User: The target is a bacterial metallopeptidase domain-containing protein, possibly just one domain of it, and the binder is a nanobody.

Target sequence: MAPPVDPPAFVNIGGKRIPVVVVDAMPGRLAEYDPEKRKIKILRELLQDKQVFRDTLVHEVIHCALDLAGISFNTSGVLSEKIEEQVVTAVETLAAPAIIRVWRI

Starting nanobody: DVQLVESGGGLVQPGGSLRLSCAASGDVSSIKGMGWYRQAPGKQRELVATIFRNGNTDYADSVKGRFTISRDNAKNTVYLQMNSLRPEDTAVYYCNAIVWDPSYGYQQYWGQGTLVTVSS

Predicted structure:
């Protein structure tokens, strides 16, 4: 049985300290990025699986990056909500593993 | 897609026990975790227990020590053993699965729910 994840208290994104807040309940979502408060909320149960936790956190980090860049549907409307979710999912699932491998060179 | 079918709900007296079952079918290889949520009238749906593929579990504080989640990997089925039931455990219990989707990332799938009533 693997130990639960010890979550970071924050992640640094674009030079900003973005809090990672573990919550006991969140309707309809495993995690979310709150652009008004600039924090990430993530369900406590995800701490039980390192891969699920990491991938879910990456998803929200990408949402935060789009918000900080001023192109999120919440900030400028450059991206629609649907398109933003597709972009985030594509980066998370297709690009992130490759970026990590490249970075280790 | 993943389909979830719950069974085992019913009427039980306080102090009694029930065992819920949830069988998963479809793209079961993509399931990373399964568990149970519940929703009482007028309340939001809340986590009861979850078990991940690695065997790790999480429980709501209100059920720790009384409820036990377990898994039969060969049958893609999870069980919730509910002991020392109380009237406040009365709710519709929903099976839940955390599923990897290559196009949408991690998604939650839900069963239809099974009613548990704890009443004298």
């Amino acid at each position: 049985m693997a130990p639960p994840v010890d979550p970071p208290a924050f992640v640094n994104i674009g030079g900003k300290r973005i809090p990672v807040v573990v919550v006991d309940a969140m309707p309809g979502r495993l995690a979310e990025y709150d652009p008004e408060k600039r924090k990430i909320k993530i369900l406590r149960e995800l701490l039980q699986d390192k891969q699920v936790f990491r991938d879910t956190l990456v998803h929200e980090v990408i949402h935060c990056a789009l918000d900080l860049a001023g192109i999120s549907f919440n900030t400028s409307g450059v991206l629609s909500e649907k398109i933003e979710e597709q972009v985030v999912t594509a980066v998370e699932t297709l690009a992130a593993p490759a970026i990590i491998r490249v970075w280790r060179i | 897609d993943v389909q979830l079918v719950e069974s085992g709900g019913g009427l039980v007296q306080p102090g009694g026990s029930l065992r819920l079952s949830c069988a998963a079918s479809g793209d079961v290889s993509s399931i990373k975790g399964m568990g149970w949520y519940r929703q009482a009238p007028g309340k939001q749906r809340e986590l009861v227990a979850t078990i991940f593929r690695n065997g790790n579990t999480d429980y709501a504080d209100s059920v720790k020590g009384r409820f036990t989640i377990s898994r039969d990997n060969a049958k893609n089925t999870v069980y919730l053993q509910m002991n020392s039931l109380r009237p406040e455990d009365t709710a519709v219990y929903y099976c839940n699965a955390i599923v990897w989707d290559p196009s949408y990332g991690y998604q939650q799938y839900w069963g239809q729910g099974t009613l548990v009533t704890v009443s004298s």

What is the site like?

Model: It is mostly helical. On the target, charged R44, E45, D49 and D55 lie alongside polar Q48 and hydrophobic L30, L46 and V52, while another helical stretch presents E85, T89, E92 and T93. The structures and binding effects described here are all predictions, not measurements.

Numbering is sequential along each chain and follows no antibody scheme. Each mutant is made from, and compared with, the best design so far, called the template.

User: Does Y59E, in the binder's CDR2, make the association less stable?

Model: Yes, it is predicted to be less stable. Binder Y59 hydrogen-bonds to target R44 through its backbone, and the mutant cannot be placed reliably on the target. Glutamate has the same backbone groups, so that contact does not explain the decline. Y59 stays.

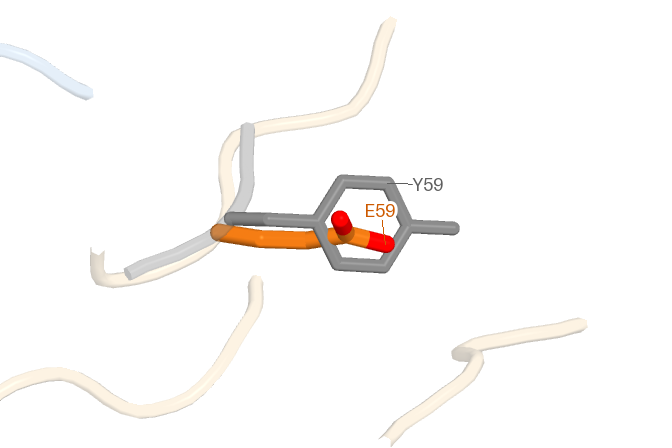
Y59E, with no target residue near enough to draw; close-ups show the old side chain in gray, the new in orange and target residues in blue. The close-ups each come from a single predicted structure, whose polar contacts are dashed; the discussion ignores those that don't recur across predictions.

User: Does the I98F mutant, in CDR3, bind more tightly than the template?

Model: No, it is predicted to bind far less tightly. Binder I98 rests against target L30, whereas the mutant has no dependable binding arrangement. Both side chains are hydrophobic, so the ring's size or shape may be the problem. I98 is kept.

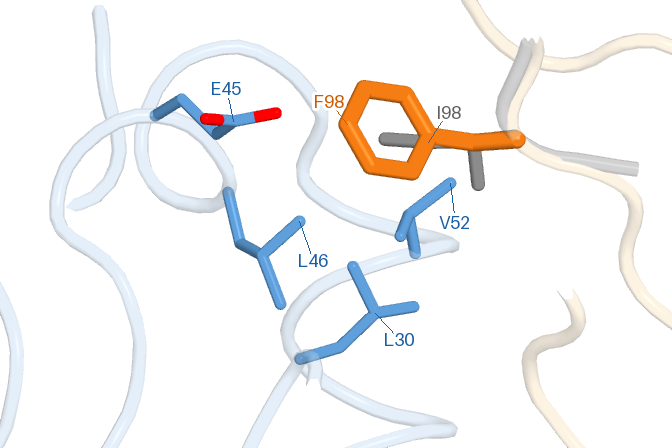
I98F laid onto the template's pose, with target L30, E45, L46 and V52.

User: Does N56Q, in CDR2, favour binding or disfavour it?

Model: It strongly disfavours predicted binding. Binder N56 hydrogen-bonds to the backbone of target A2 and Q48, and to the Q48 side chain. Glutamine carries the same amide one carbon further out, which probably spoils the spacing, although the mutant's placement is uncertain. N56 remains.

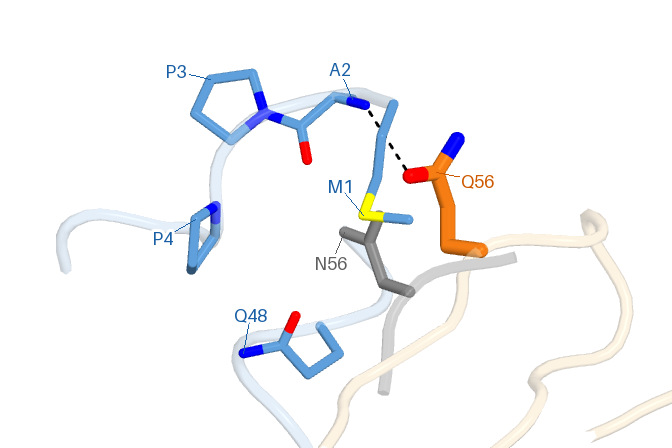
N56Q beside target M1, A2, P3, P4 and Q48.

User: If we introduce D58K in CDR2, should we expect improvement?

Model: No, expect a large decline. Binder D58 forms a salt bridge with target R44 and lies against E45. No convincing complex emerges with lysine, plausibly because attraction to R44 becomes repulsion. The template is unchanged.

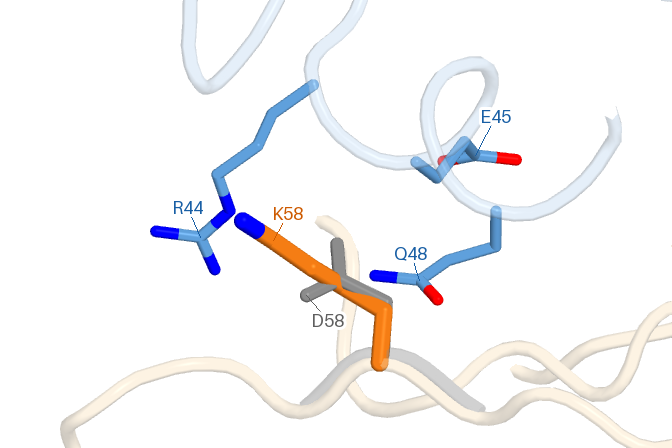
D58K overlaid on the template's pose, with target R44, E45 and Q48.

User: Does Q108R, in CDR3, make the association less stable?

Model: No, the modelled association becomes more stable. Binder Q108 contacts target L30, whereas arginine forms a salt bridge with target E45. Binder T50 also goes from touching E45 to hydrogen-bonding with it, while Y59 loses its backbone bond to target R44. Better pairing of the E45 carboxylate probably outweighs that loss. Q108R enters the template.

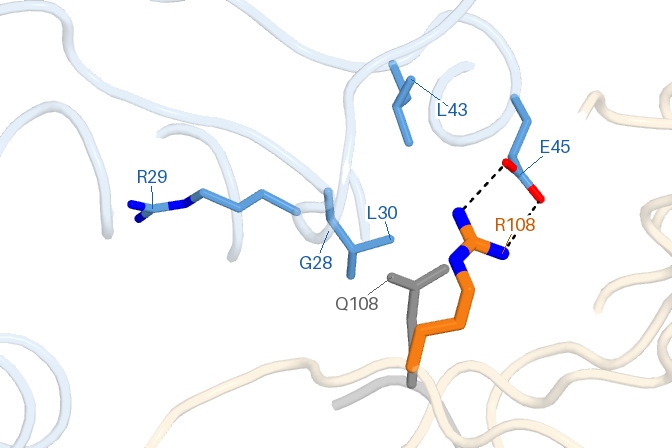
Q108R among target G28, R29, L30, L43 and E45.

User: Does R108N, at the same position, bind more tightly than this template?

Model: No, far less tightly, by prediction. Short, neutral asparagine cannot reproduce the salt bridge to target E45, and the mutant finds no reliable position. This supports the idea that reach and positive charge matter here, and R108 stays.

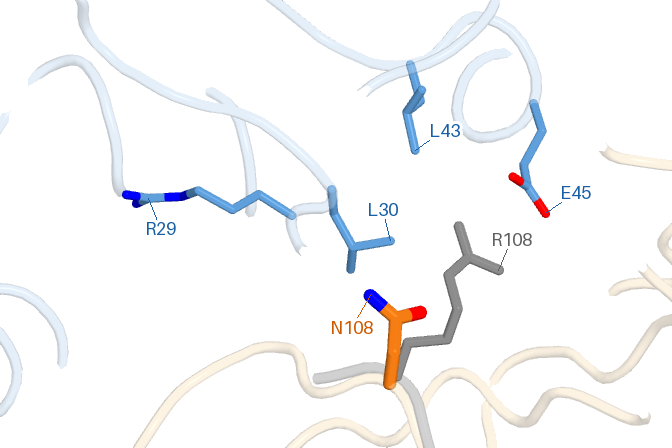
R108N laid onto the template's pose, with target R29, L30, L43 and E45.

User: Do T50K and N56P in CDR2, with P102T in CDR3, favour binding or disfavour it?

Model: Together they are predicted to disfavour it heavily. In the template, T50 hydrogen-bonds to target E45, N56 bonds to the target backbone, and P102 only grazes target T89. Proline lacks asparagine's side-chain amide, and lysine may be too long for position 50. The mutant's geometry is unresolved, though, and no single edit can be blamed. None is kept.

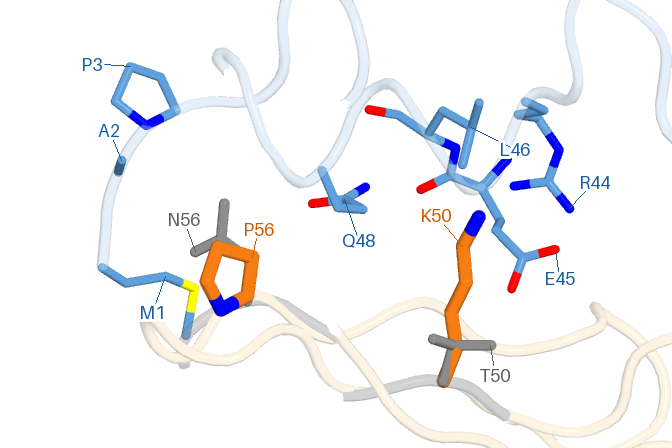
N56P and T50K on the template's pose, with target residues including A2, R44, E45 and Q48.

User: Should we expect Y106F, in CDR3, to improve the binder?

Model: Yes, improvement is expected. Binder Y106 lies against target V52 and D55 and hydrogen-bonds to D55. Phenylalanine gives up that bond, keeps the packing and also meets target Q51. Binder K32 gains a salt bridge with target D49 and contact with Q51, binder I98 reaches target V52, and binder F52 loses target L46. Removing the hydroxyl may let the ring and its neighbours settle better. Y106F is carried forward.

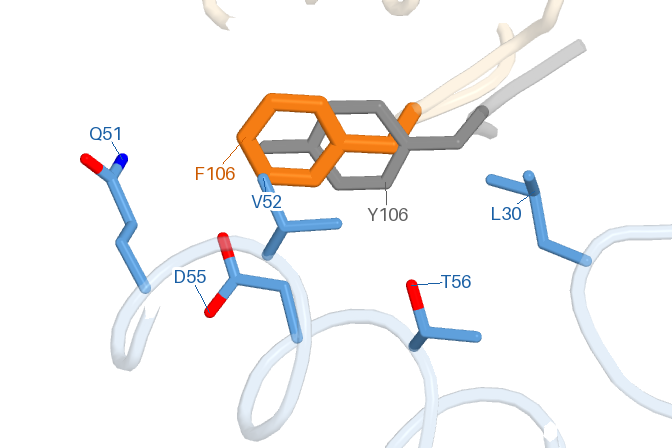
Y106F with target L30, Q51, V52, D55 and T56.

User: Does G105P, next door, destabilise the association?

Model: Yes, predicted stability falls sharply. Binder G105 only skims target T89, E92 and T93, yet the proline mutant has no trustworthy placement. Such light contacts explain little; perhaps the loop needs a backbone shape that glycine allows and proline forbids. G105 stays.

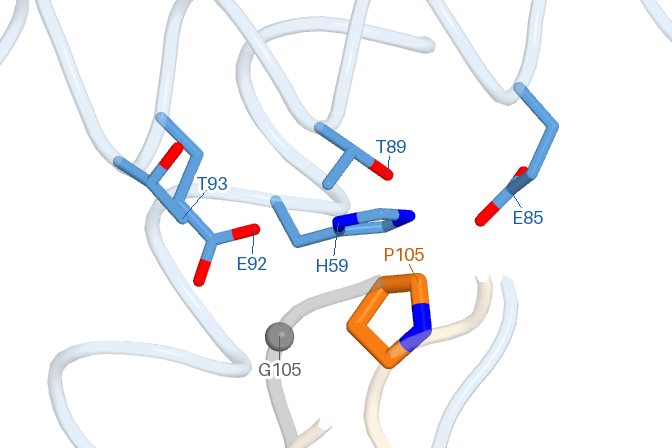
G105P near target H59, E85, T89, E92 and T93.

User: Does the D58Y mutant, in CDR2, bind more tightly than the template?

Model: No, it is predicted to bind about as tightly. Tyrosine trades the salt bridge with target R44 for packing across R44, E45 and Q48. Binder F52 regains target L46, W100 meets target E92, and the S103 backbone bonds to target T89, but the recent gains at binder K32 and I98 disappear. These changes seem to cancel, and the template keeps D58.

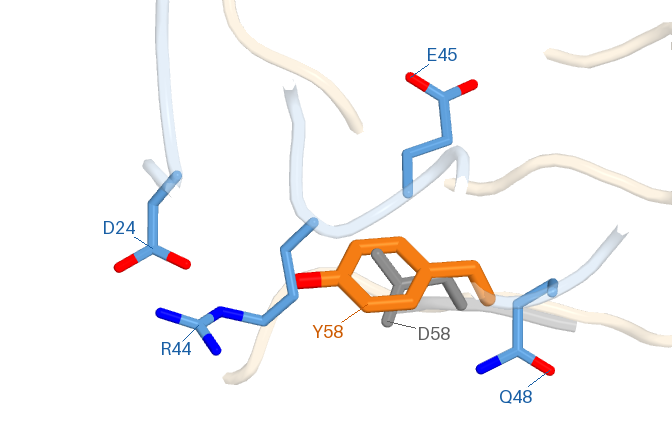
D58Y beside target D24, R44, E45 and Q48.

User: Does S103N, in CDR3, favour binding or disfavour it?

Model: Neither, the prediction suggests. Serine and asparagine both just brush target T89, so swapping these small polar residues appears to alter little. The template stands.

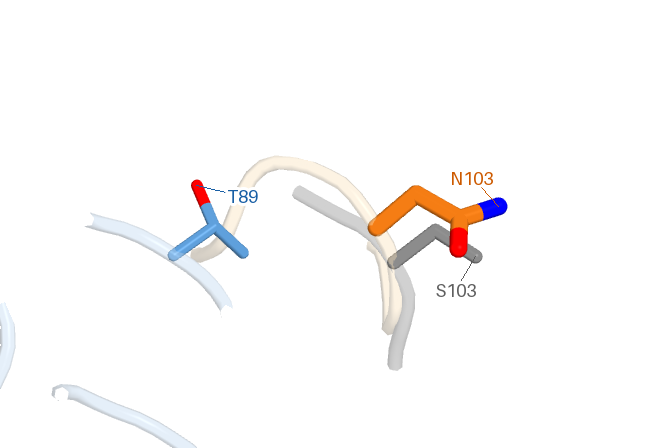
S103N next to target T89.

User: If we introduce N54V in CDR2, with Y104K and G105L in CDR3, should the binder improve?

Model: No, expect a steep decline. Binder N54 hydrogen-bonds to the backbone of target Q48, which a valine side chain cannot do. Binder Y104 and G105 make only glancing contact around target T89, though replacing glycine could strain the loop. With no credible complex and the edits combined, the cause stays open. All are dropped.

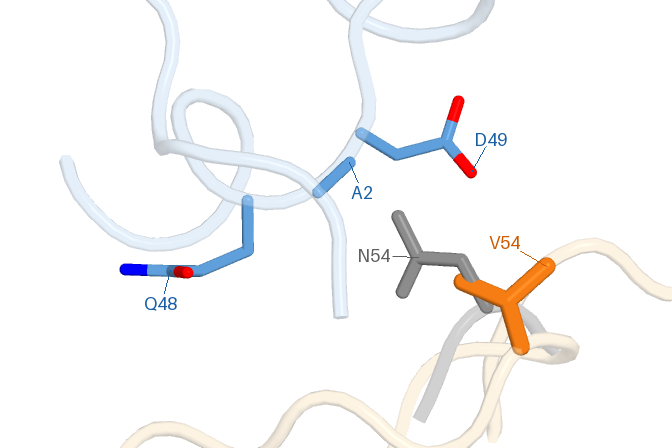
N54V overlaid on the template's pose, with target A2, Q48 and D49.

User: Does W100Y, in CDR3, make the association less stable?

Model: No, computed stability is about the same. In the template, W100 contacts target D55 and T93, and tyrosine keeps only T93. A smaller aromatic ring apparently suffices, but it brings no advantage, so W100 remains.

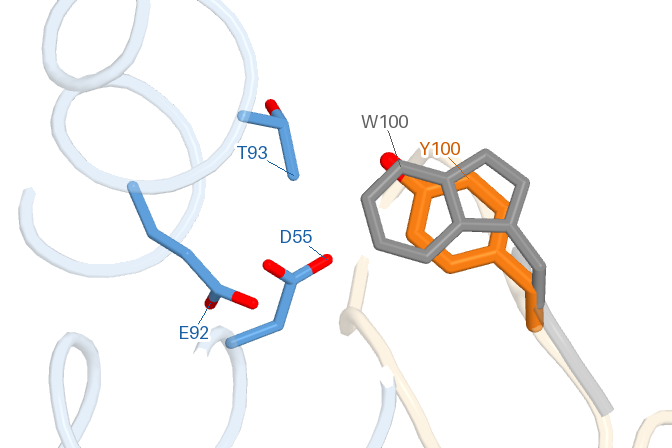
W100Y with target D55, E92 and T93.

User: Does a mutant combining K32H in CDR1 with D58Y and S103N bind more tightly than the template?

Model: Yes, it is predicted to bind more tightly. Binder H32 keeps contact with target V52 but gives up lysine's salt bridge to D49 and its contacts with Q51. Y58 again exchanges a salt bridge for packing across target R44, E45 and Q48, and the N103 backbone hydrogen-bonds to target T89. Binder W100 gains target E92 and Y104 gains target E85, while I98 loses target V52 and F106 loses target Q51.

D58Y and S103N each change little alone, but K32H is not tested separately, so the gain could come from it or from the combination. All three join the template.

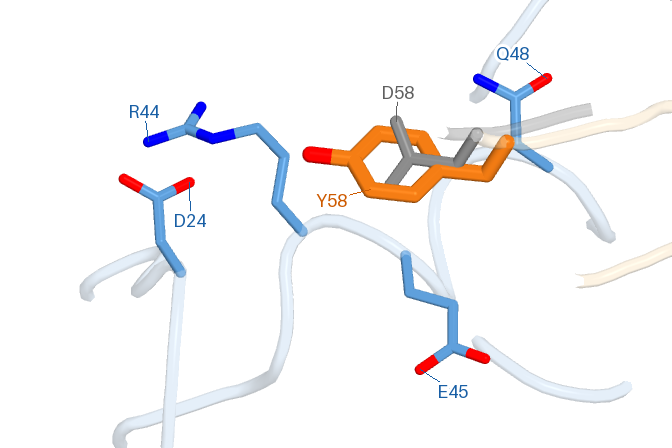
D58Y in the combined mutant, with target D24, R44, E45 and Q48.

User: Does Y104R, in CDR3, favour binding or disfavour it?

Model: Neither, it seems from the prediction. Binder Y104 leans on target E85, whereas arginine makes no salt bridge there and only grazes target H59 and T89. Binder W100 gains contact with target D55 and the P102 backbone bonds to target T93, which may compensate. Y104 stays.

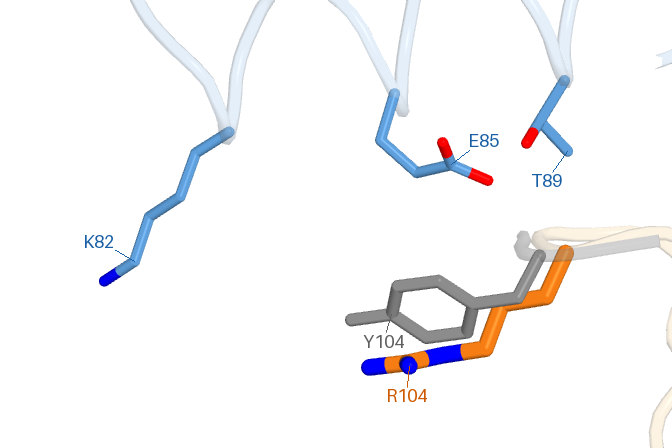
Y104R near target K82, E85 and T89.

User: Should we expect improvement from T50D and Y58W in CDR2, plus Y104D in CDR3?

Model: No, expect a large decline. Binder T50 hydrogen-bonds to target E45 and Y104 touches target E85, so each aspartate could face a like charge. Tryptophan may also be too bulky where Y58 meets target R44, E45 and Q48. The mutant cannot be positioned with confidence, and these possibilities cannot be separated. The template is retained.

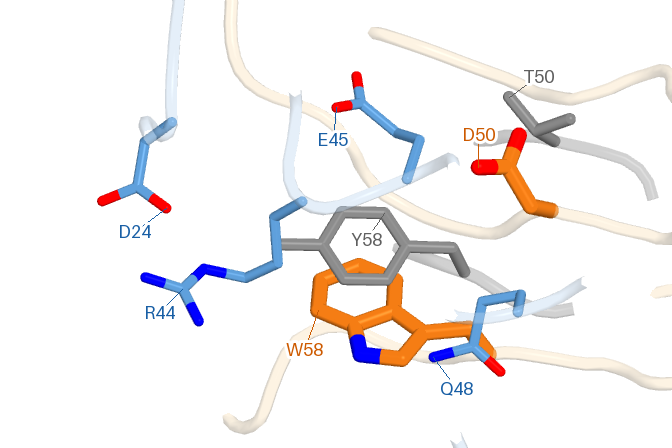
Y58W and T50D with target D24, R44, E45 and Q48.

User: Do Y58E in CDR2, with Y104R and F106Y in CDR3, make the association less stable?

Model: Yes, the modelled association is far less stable. Binder E58 touches target E45 and hydrogen-bonds to Q48, but loses the packing against R44. R104 leaves target E85, and Y106 still meets target V52 and D55 without recovering its hydrogen bond. The binder's N103 backbone bond to target T89 gives way to one from P102 to target T93. Repulsion between binder E58 and target E45 could contribute, as could the restored hydroxyl, but neither is isolated here. None of these edits is kept.

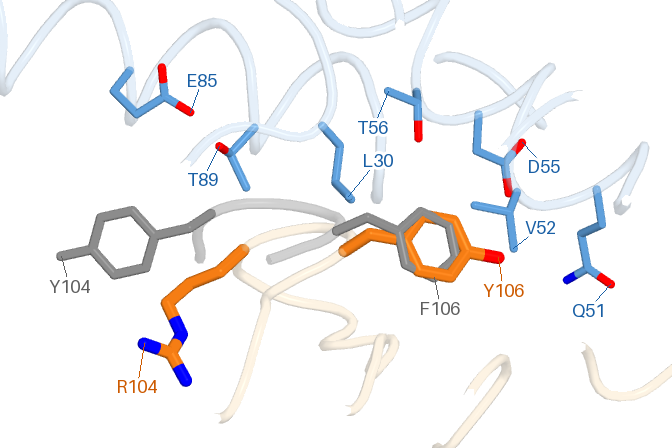
F106Y and Y104R with target residues including V52, D55, E85 and T89.

User: Which design is best overall?

Model: The one carrying K32H, D58Y, S103N, Y106F and Q108R. It is predicted to be far better than the starting nanobody, and its interface is modelled with confidence.

Final nanobody: DVQLVESGGGLVQPGGSLRLSCAASGDVSSIHGMGWYRQAPGKQRELVATIFRNGNTYYADSVKGRFTISRDNAKNTVYLQMNSLRPEDTAVYYCNAIVWDPNYGFQRYWGQGTLVTVSS

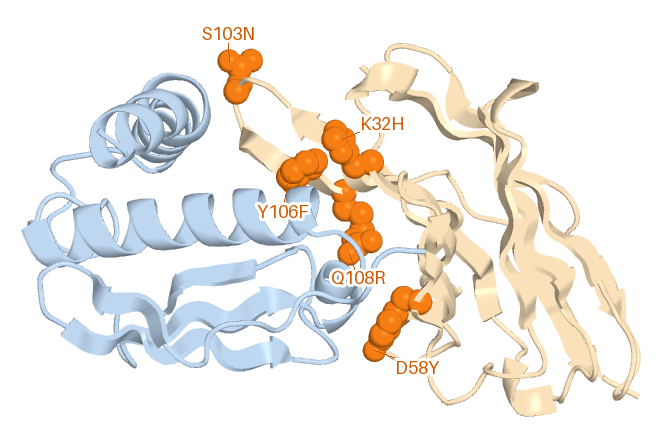
The whole final complex, with the target pale blue, the binder pale orange and side chains that differ from the start as orange spheres.

User: What does this target want from a binder?

Model: The predictions favour surrounding target E45 with a long, positive arginine at binder position 108, a hydrogen-bonding threonine at 50, and packing from L47 and F52. Asparagines at binder 54 and 56 hold the target backbone around Q48, and at 56 even glutamine fares poorly. Position 58, facing target R44, accepts aspartate for a salt bridge or tyrosine for packing, with tyrosine doing best alongside H32 and N103.

In CDR3, they favour isoleucine at 98 against target L30 and phenylalanine at 106 against target V52 and D55. Either tryptophan or tyrosine serves at 100, beside target T93, and positions 103 and 104 show some tolerance.

They argue against lysine at binder 58, glutamate at 59, phenylalanine at 98, proline in place of G105 and a short, neutral asparagine at 108. Adding acidic side chains near target E45 or E85 also looks unfavourable, though that evidence comes only from combined edits.